# Mutations in a minibinder against virB7

The target was the type IV secretion system putative lipoprotein virB7 from Bacteroidales.

Target sequence: MKKLIAILVLAIALTACQESYEKAVDDYVKQNFNDPESYECVELGKPQEYTIVLYAMEQVRAKGRAEGWSADSIFNKTMEIRPYFESLGSNPDSVLFRFVEHTYRANNAMGAKVLHKEKWYLNDDLTAITRIEPQ

Starting minibinder sequence: MEKEPETLFDKFLFDFILKIIEKLKEKGDKEKAKKVEEAYEKAKKTGDYMKAIKEIIEFVDLNIVGKAFLEAYDEWWDKIKKLLQ

All structures and binding outcomes described here were computed, and none was measured experimentally.

## Trial 1: Glu55Lys

Glu55Lys, in the binder's third helix, outperformed the starting design in silico and became the baseline, the running best on which further mutations were made. Neither side chain touched the target consistently, and binder Lys54 lost a hydrogen bond to the backbone of target Val95, so the contacts did not explain the gain.

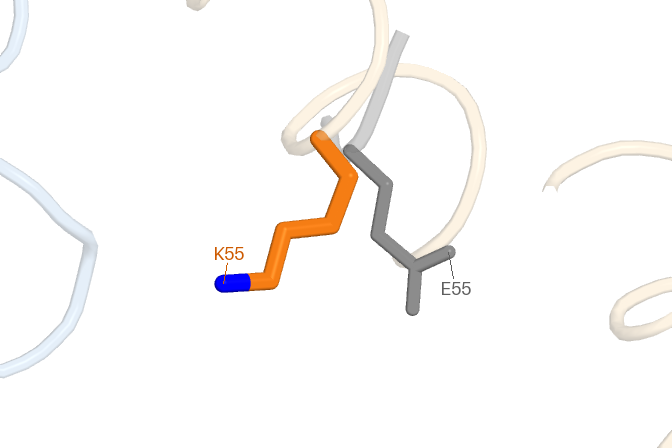
Glu55Lys, with no target residue near enough to draw; close-ups show old side chains in gray, new ones in orange and target residues in blue. Throughout, dashed lines are the polar contacts of just the one model drawn; a bond that most other predictions lack is treated as absent in the text.

## Trial 2: Phe12Ile and Phe69Glu

Together, Phe12Ile and Phe69Glu had a strongly negative predicted effect, leaving no reliable binding mode. Phe12, in the first helix, had rested against target Phe85 and Leu88, and Phe69, in the fourth, against Ile52, Tyr55, Ala56 and Phe85. A carboxylate probably suited this hydrophobic surface poorly, although the two mutations could not be separated.

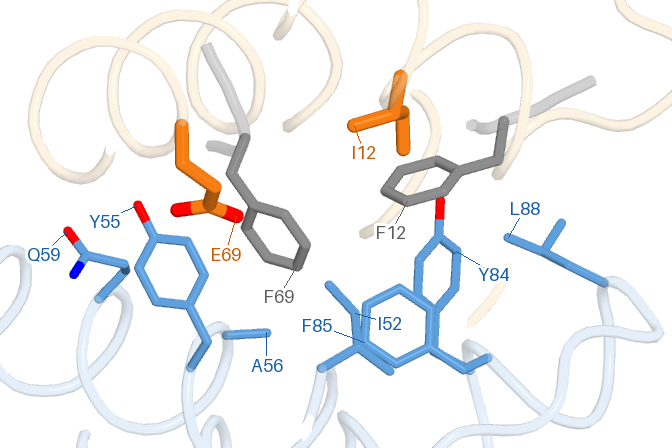
Phe12Ile and Phe69Glu beside target Ile52, Tyr55, Phe85 and Leu88.

## Trial 3: Phe69Val and Tyr73Trp

The variant carrying Phe69Val and Tyr73Trp came out far behind in the prediction and could not be placed confidently on the target. Tyr73, a turn beyond Phe69, had contacted target Ile81, Tyr84 and Phe85. Valine may have left a cavity, or tryptophan may have crowded the site.

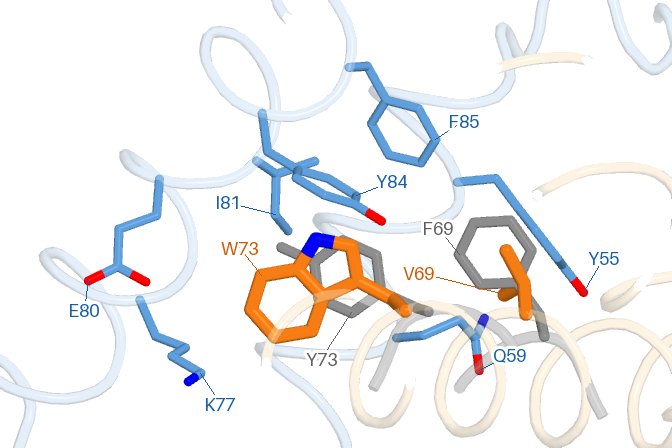
Phe69Val and Tyr73Trp near target Tyr55, Ile81, Tyr84 and Phe85.

## Trial 4: Phe12Leu and Gly66Thr

With Phe12Leu and Gly66Thr, the modelled interaction became much weaker and the binder's position uncertain. The backbone of Gly66, in the fourth helix, had hydrogen-bonded to target Tyr55. Threonine could have obstructed that close approach, while leucine removed a ring from beside target Phe85.

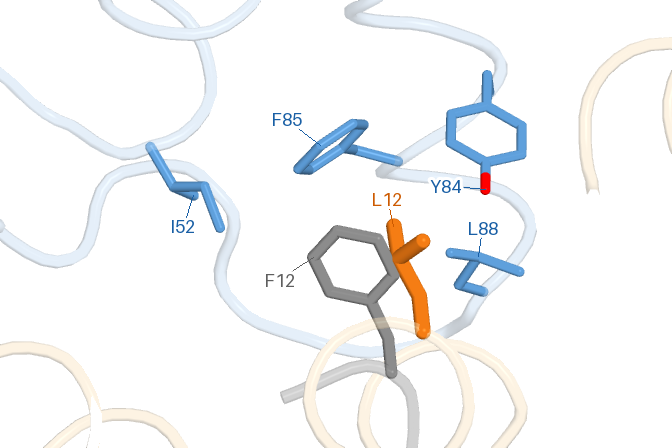
Phe12Leu with target Ile52, Tyr84, Phe85 and Leu88.

## Trial 5: Phe12Asp

Phe12Asp alone was predicted to bind more weakly. Aspartate gave up target Phe85 and Leu88 and only grazed Tyr84. The binder shifted, forming some new contacts, but its Leu8 lost target Leu88 and its Phe9 lost a backbone hydrogen bond to that residue. Since even this drastic substitution cost less than either earlier pair involving position 12, Phe69Glu and Gly66Thr had probably contributed to those losses.

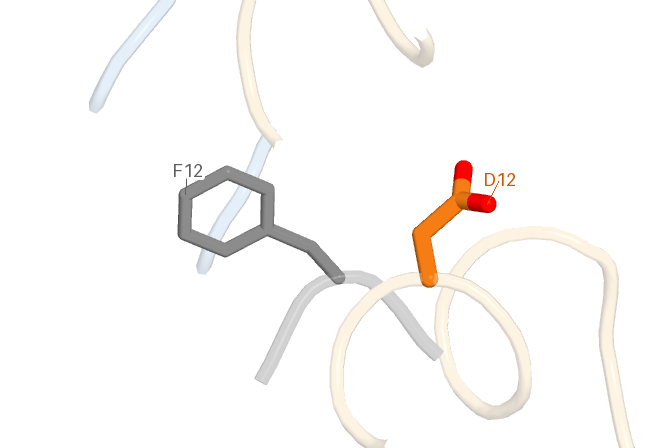
Phe12Asp, with the old binder superimposed on the new pose and no target residue near enough to draw.

## Trial 6: Leu62Phe and Ile80Val

Leu62Phe and Ile80Val, both in the fourth helix, came out ahead in the prediction and entered the baseline. Position 62 exchanged target Phe97 for Tyr121 while staying against Arg131 and Glu133. Val80 kept target Tyr84 but no longer reached Leu88. A flat ring plausibly suited the tyrosine and arginine on the target's strands, but neither mutation was tested alone.

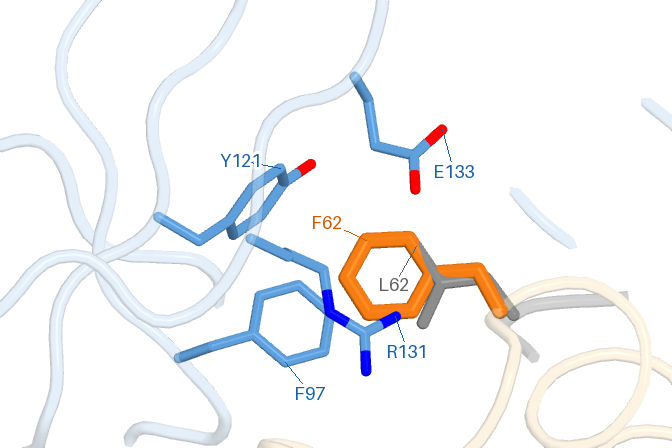
Leu62Phe among target Phe97, Tyr121, Arg131 and Glu133.

## Trial 7: Leu13Ala and Tyr73His

The combination of Leu13Ala and Tyr73His underperformed heavily in silico. Alanine lost leucine's marginal contact with target Ile52, and histidine kept Ile81 and Tyr84 but lost Phe85. Among other rearrangements, binder Phe12 also left Phe85, and Lys54 lost its salt bridge to target Asp124. The smaller side chains may have loosened the hydrophobic cluster around Phe85.

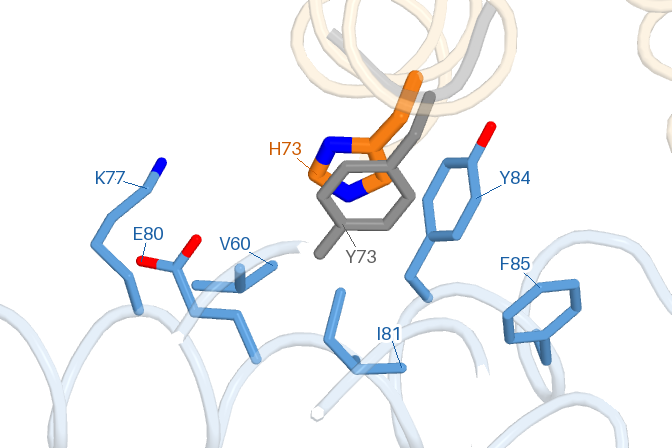
Tyr73His beside target Ile81, Tyr84 and Phe85.

## Trial 8: Phe9Val and Phe62Arg

Phe9Val with Phe62Arg was predicted to bind far more weakly, and no dependable pose emerged. Phe9, in the first helix, had touched target Ile52, Phe85, Leu88 and Ser90, a span that valine was unlikely to cover. Arg62 might also have been repelled by target Arg131.

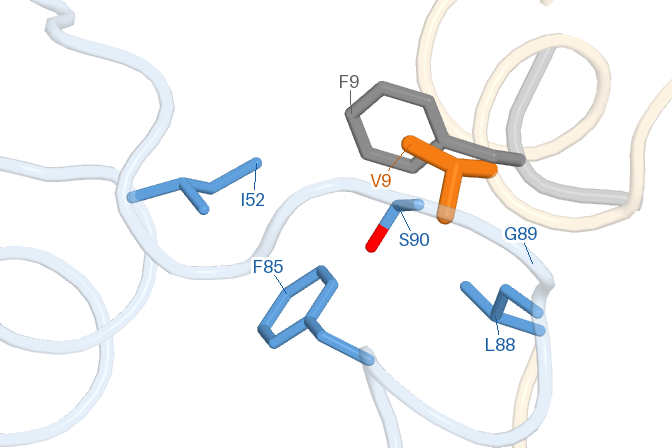
Phe9Val near target Ile52, Phe85, Leu88 and Ser90, with the variant superimposed on the earlier design's pose.

## Trial 9: Lys54Glu

The predicted effect of Lys54Glu was strongly negative, with no convincing arrangement of the complex. This third-helix lysine had formed a salt bridge with target Asp124, so reversing its charge probably turned attraction into repulsion.

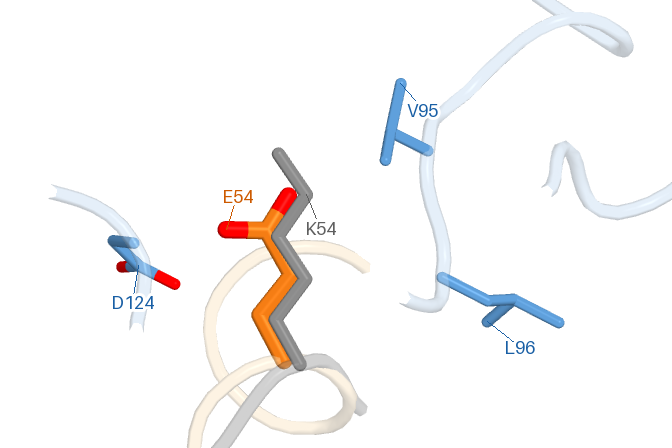
Lys54Glu with target Val95, Leu96 and Asp124.

## Trial 10: Phe62Glu and Val80Met

Phe62Glu and Val80Met together fell far behind in the prediction, again without a trustworthy pose. Glutamate removed the ring from target Tyr121 and Arg131 and may have been repelled by Glu133. Methionine lengthened the side chain facing target Tyr84, and its share of the loss was unknown.

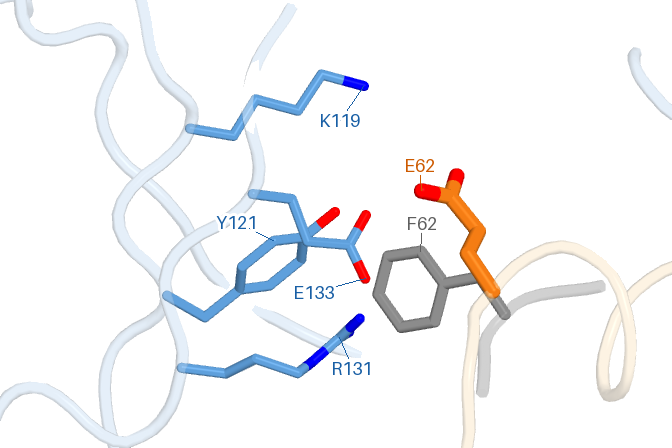
Phe62Glu near target Lys119, Tyr121, Arg131 and Glu133.

## Trial 11: Phe12Met and Leu84Ala

The modelled interaction weakened with Phe12Met and Leu84Ala. Methionine kept target Phe85 but traded Leu88 for Tyr84, while alanine, near the binder's C-terminus, lost leucine's contact with target Ser87. Either could have been responsible, though the result was consistent with a preference for phenylalanine at position 12.

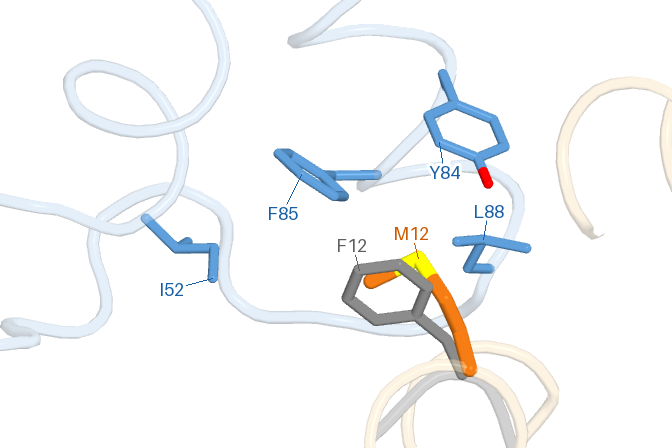
Phe12Met beside target Ile52, Tyr84, Phe85 and Leu88.

## Trial 12: Phe59Gln

Phe59Gln, at the end of the third helix, underperformed in silico. Both side chains only brushed target Arg131, although binder Val65 lost contact with target Tyr55. The direct contacts offered little explanation; the phenylalanine may have supported the binder's own fold.

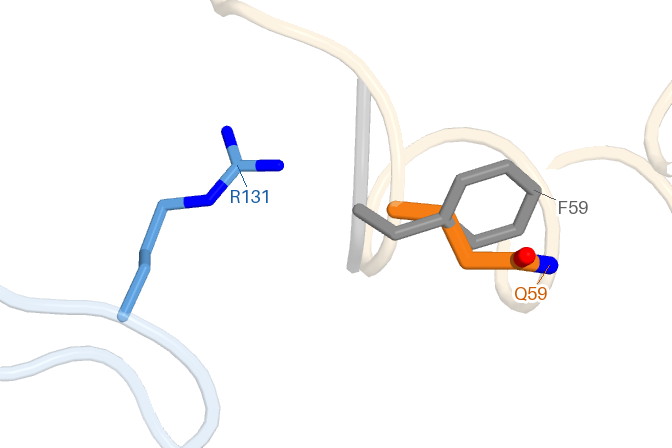
Phe59Gln next to target Arg131.

## Trial 13: Ile57Val

Ile57Val left predicted binding essentially unchanged and was not carried forward. The shorter third-helix residue lost target Leu96 but kept Phe97 and its backbone hydrogen bond to Arg131, which apparently sufficed.

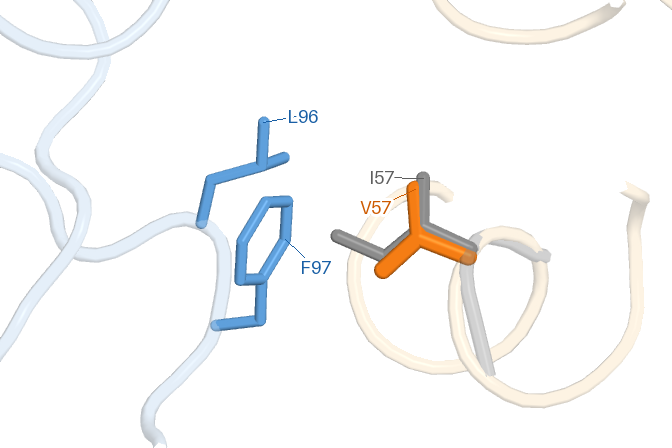
Ile57Val with target Leu96 and Phe97.

## Trial 14: Glu58Asp and Trp76Tyr

Glu58Asp and Trp76Tyr had a roughly neutral predicted effect, and the baseline stood. Aspartate kept target Thr130 but lost Asn123 and the backbone hydrogen bond to Arg131. Tyr76 only skimmed target Tyr84, against which tryptophan had rested. These contacts appeared dispensable, unless the two mutations offset each other.

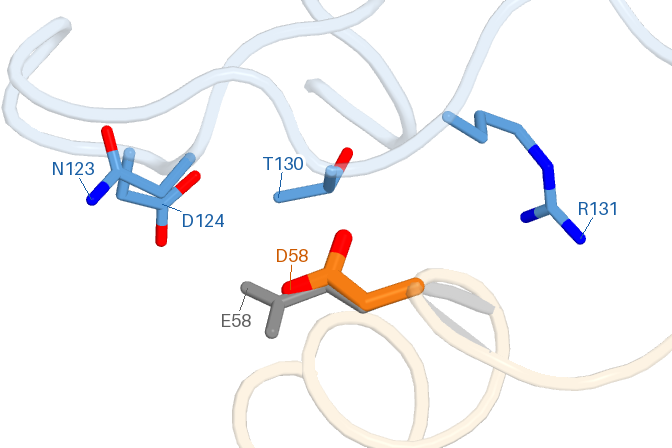
Glu58Asp near target Asn123, Asp124, Thr130 and Arg131.

## Trial 15: Phe16Trp

Phe16Trp, in the first helix, was predicted to bind more tightly and joined the baseline. Phenylalanine had made no persistent target contact, whereas the larger indole reached Tyr55 and Leu96, probably filling an empty hydrophobic space. Binder Lys54 also gained target Leu96 and Phe69 gained Gln59, while Phe62 lost Glu133 and Val65 lost Tyr55.

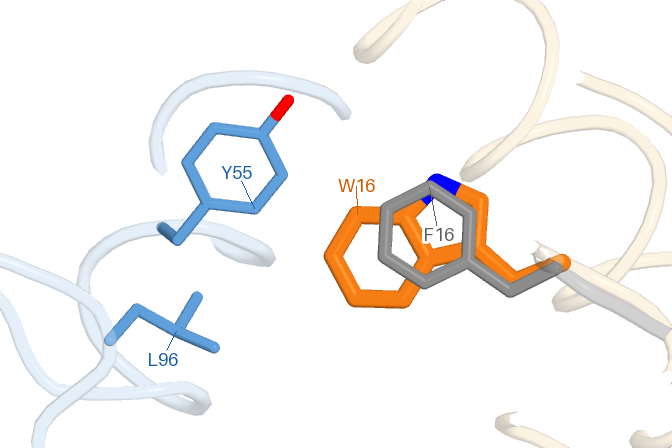
Phe16Trp with target Tyr55 and Leu96.

## Trial 16: Tyr73Phe

With Tyr73Phe, the modelled interaction became weaker. The ring kept target Tyr84 and Phe85 and added Ile81, so the contacts did not account for the decline. The hydroxyl seemed to matter, although it had no identified partner.

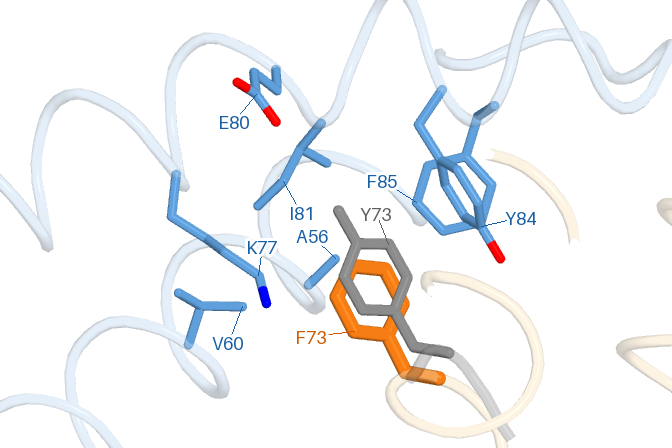
Tyr73Phe among target Lys77, Glu80, Ile81, Tyr84 and Phe85.

## Trial 17: Trp77Glu

Trp77Glu, in the fourth helix, finished about level with the baseline in the prediction and was not kept. Tryptophan had lain against target Glu80 and Tyr84 and hydrogen-bonded to Glu80. Glutamate instead formed a salt bridge with target Lys77, which may have compensated for the lost contacts and the nearby negative charge of Glu80.

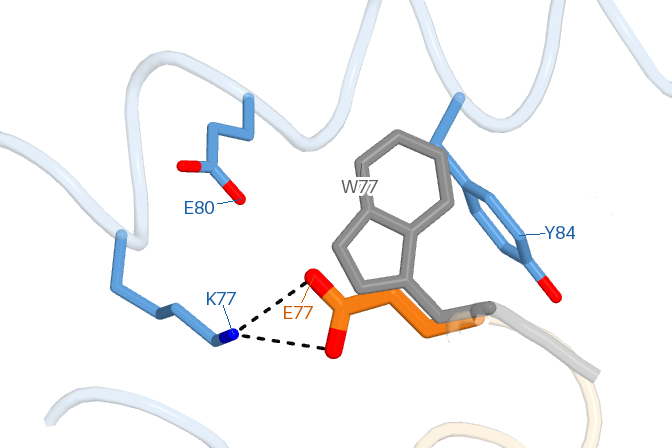
Trp77Glu with target Lys77, Glu80 and Tyr84.

## Trial 18: Trp16Tyr

Trp16Tyr underperformed by a wide margin in silico and was discarded. Tyrosine lost target Leu96 and made only glancing contact with Tyr55, and the contacts that binder Lys54 and Phe69 had gained with tryptophan disappeared. Because phenylalanine had trailed tryptophan by less despite lacking steady contacts, the hydroxyl may have carried an additional cost in these hydrophobic surroundings.

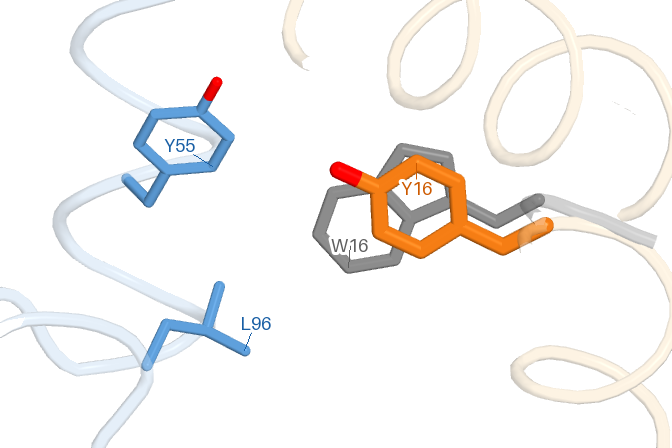
Trp16Tyr beside target Tyr55 and Leu96.

## The final design and the target's preferences

The best design came from trial 15. It carried Phe16Trp, Glu55Lys, Leu62Phe and Ile80Val, had a confidently modelled interface, and was predicted to bind far more tightly than the starting design.

Final sequence: MEKEPETLFDKFLFDWILKIIEKLKEKGDKEKAKKVEEAYEKAKKTGDYMKAIKKIIEFVDFNIVGKAFLEAYDEWWDKVKKLLQ

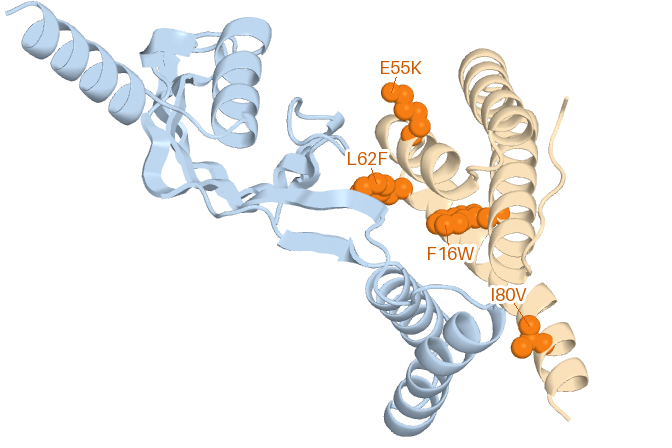
The final complex, with the target in pale blue, the binder in pale orange and side chains that differ from the start as orange spheres.

On the target's helices, the predictions favored an aromatic cluster of binder Phe9, Phe12, Phe69 and Tyr73 around target Phe85, extending to Ile52, Tyr55, Tyr84 and Leu88. Tryptophan was preferred at position 16, where it spanned target Tyr55 and Leu96. Gly66 lay close to Tyr55 and probably needed to stay small, although it was changed only as part of a pair.

Around the target's strands and loops, the predictions favored a positive charge at binder position 54, opposite Asp124, and a hydrophobic side chain at 57 against Phe97. Phe62 against target Tyr121 and Arg131 was favored in combination with Val80. Lys55 and Phe59 were also preferred, for reasons the contacts left unclear, while positions 58, 76 and 77 tolerated the substitutions tried.

The predictions argued against shrinking or charging the aromatic cluster, removing the hydroxyl of Tyr73, placing tyrosine at position 16 and setting an acidic residue opposite target Asp124. Charged residues at position 62 also appeared best avoided, though that evidence came only from paired mutations.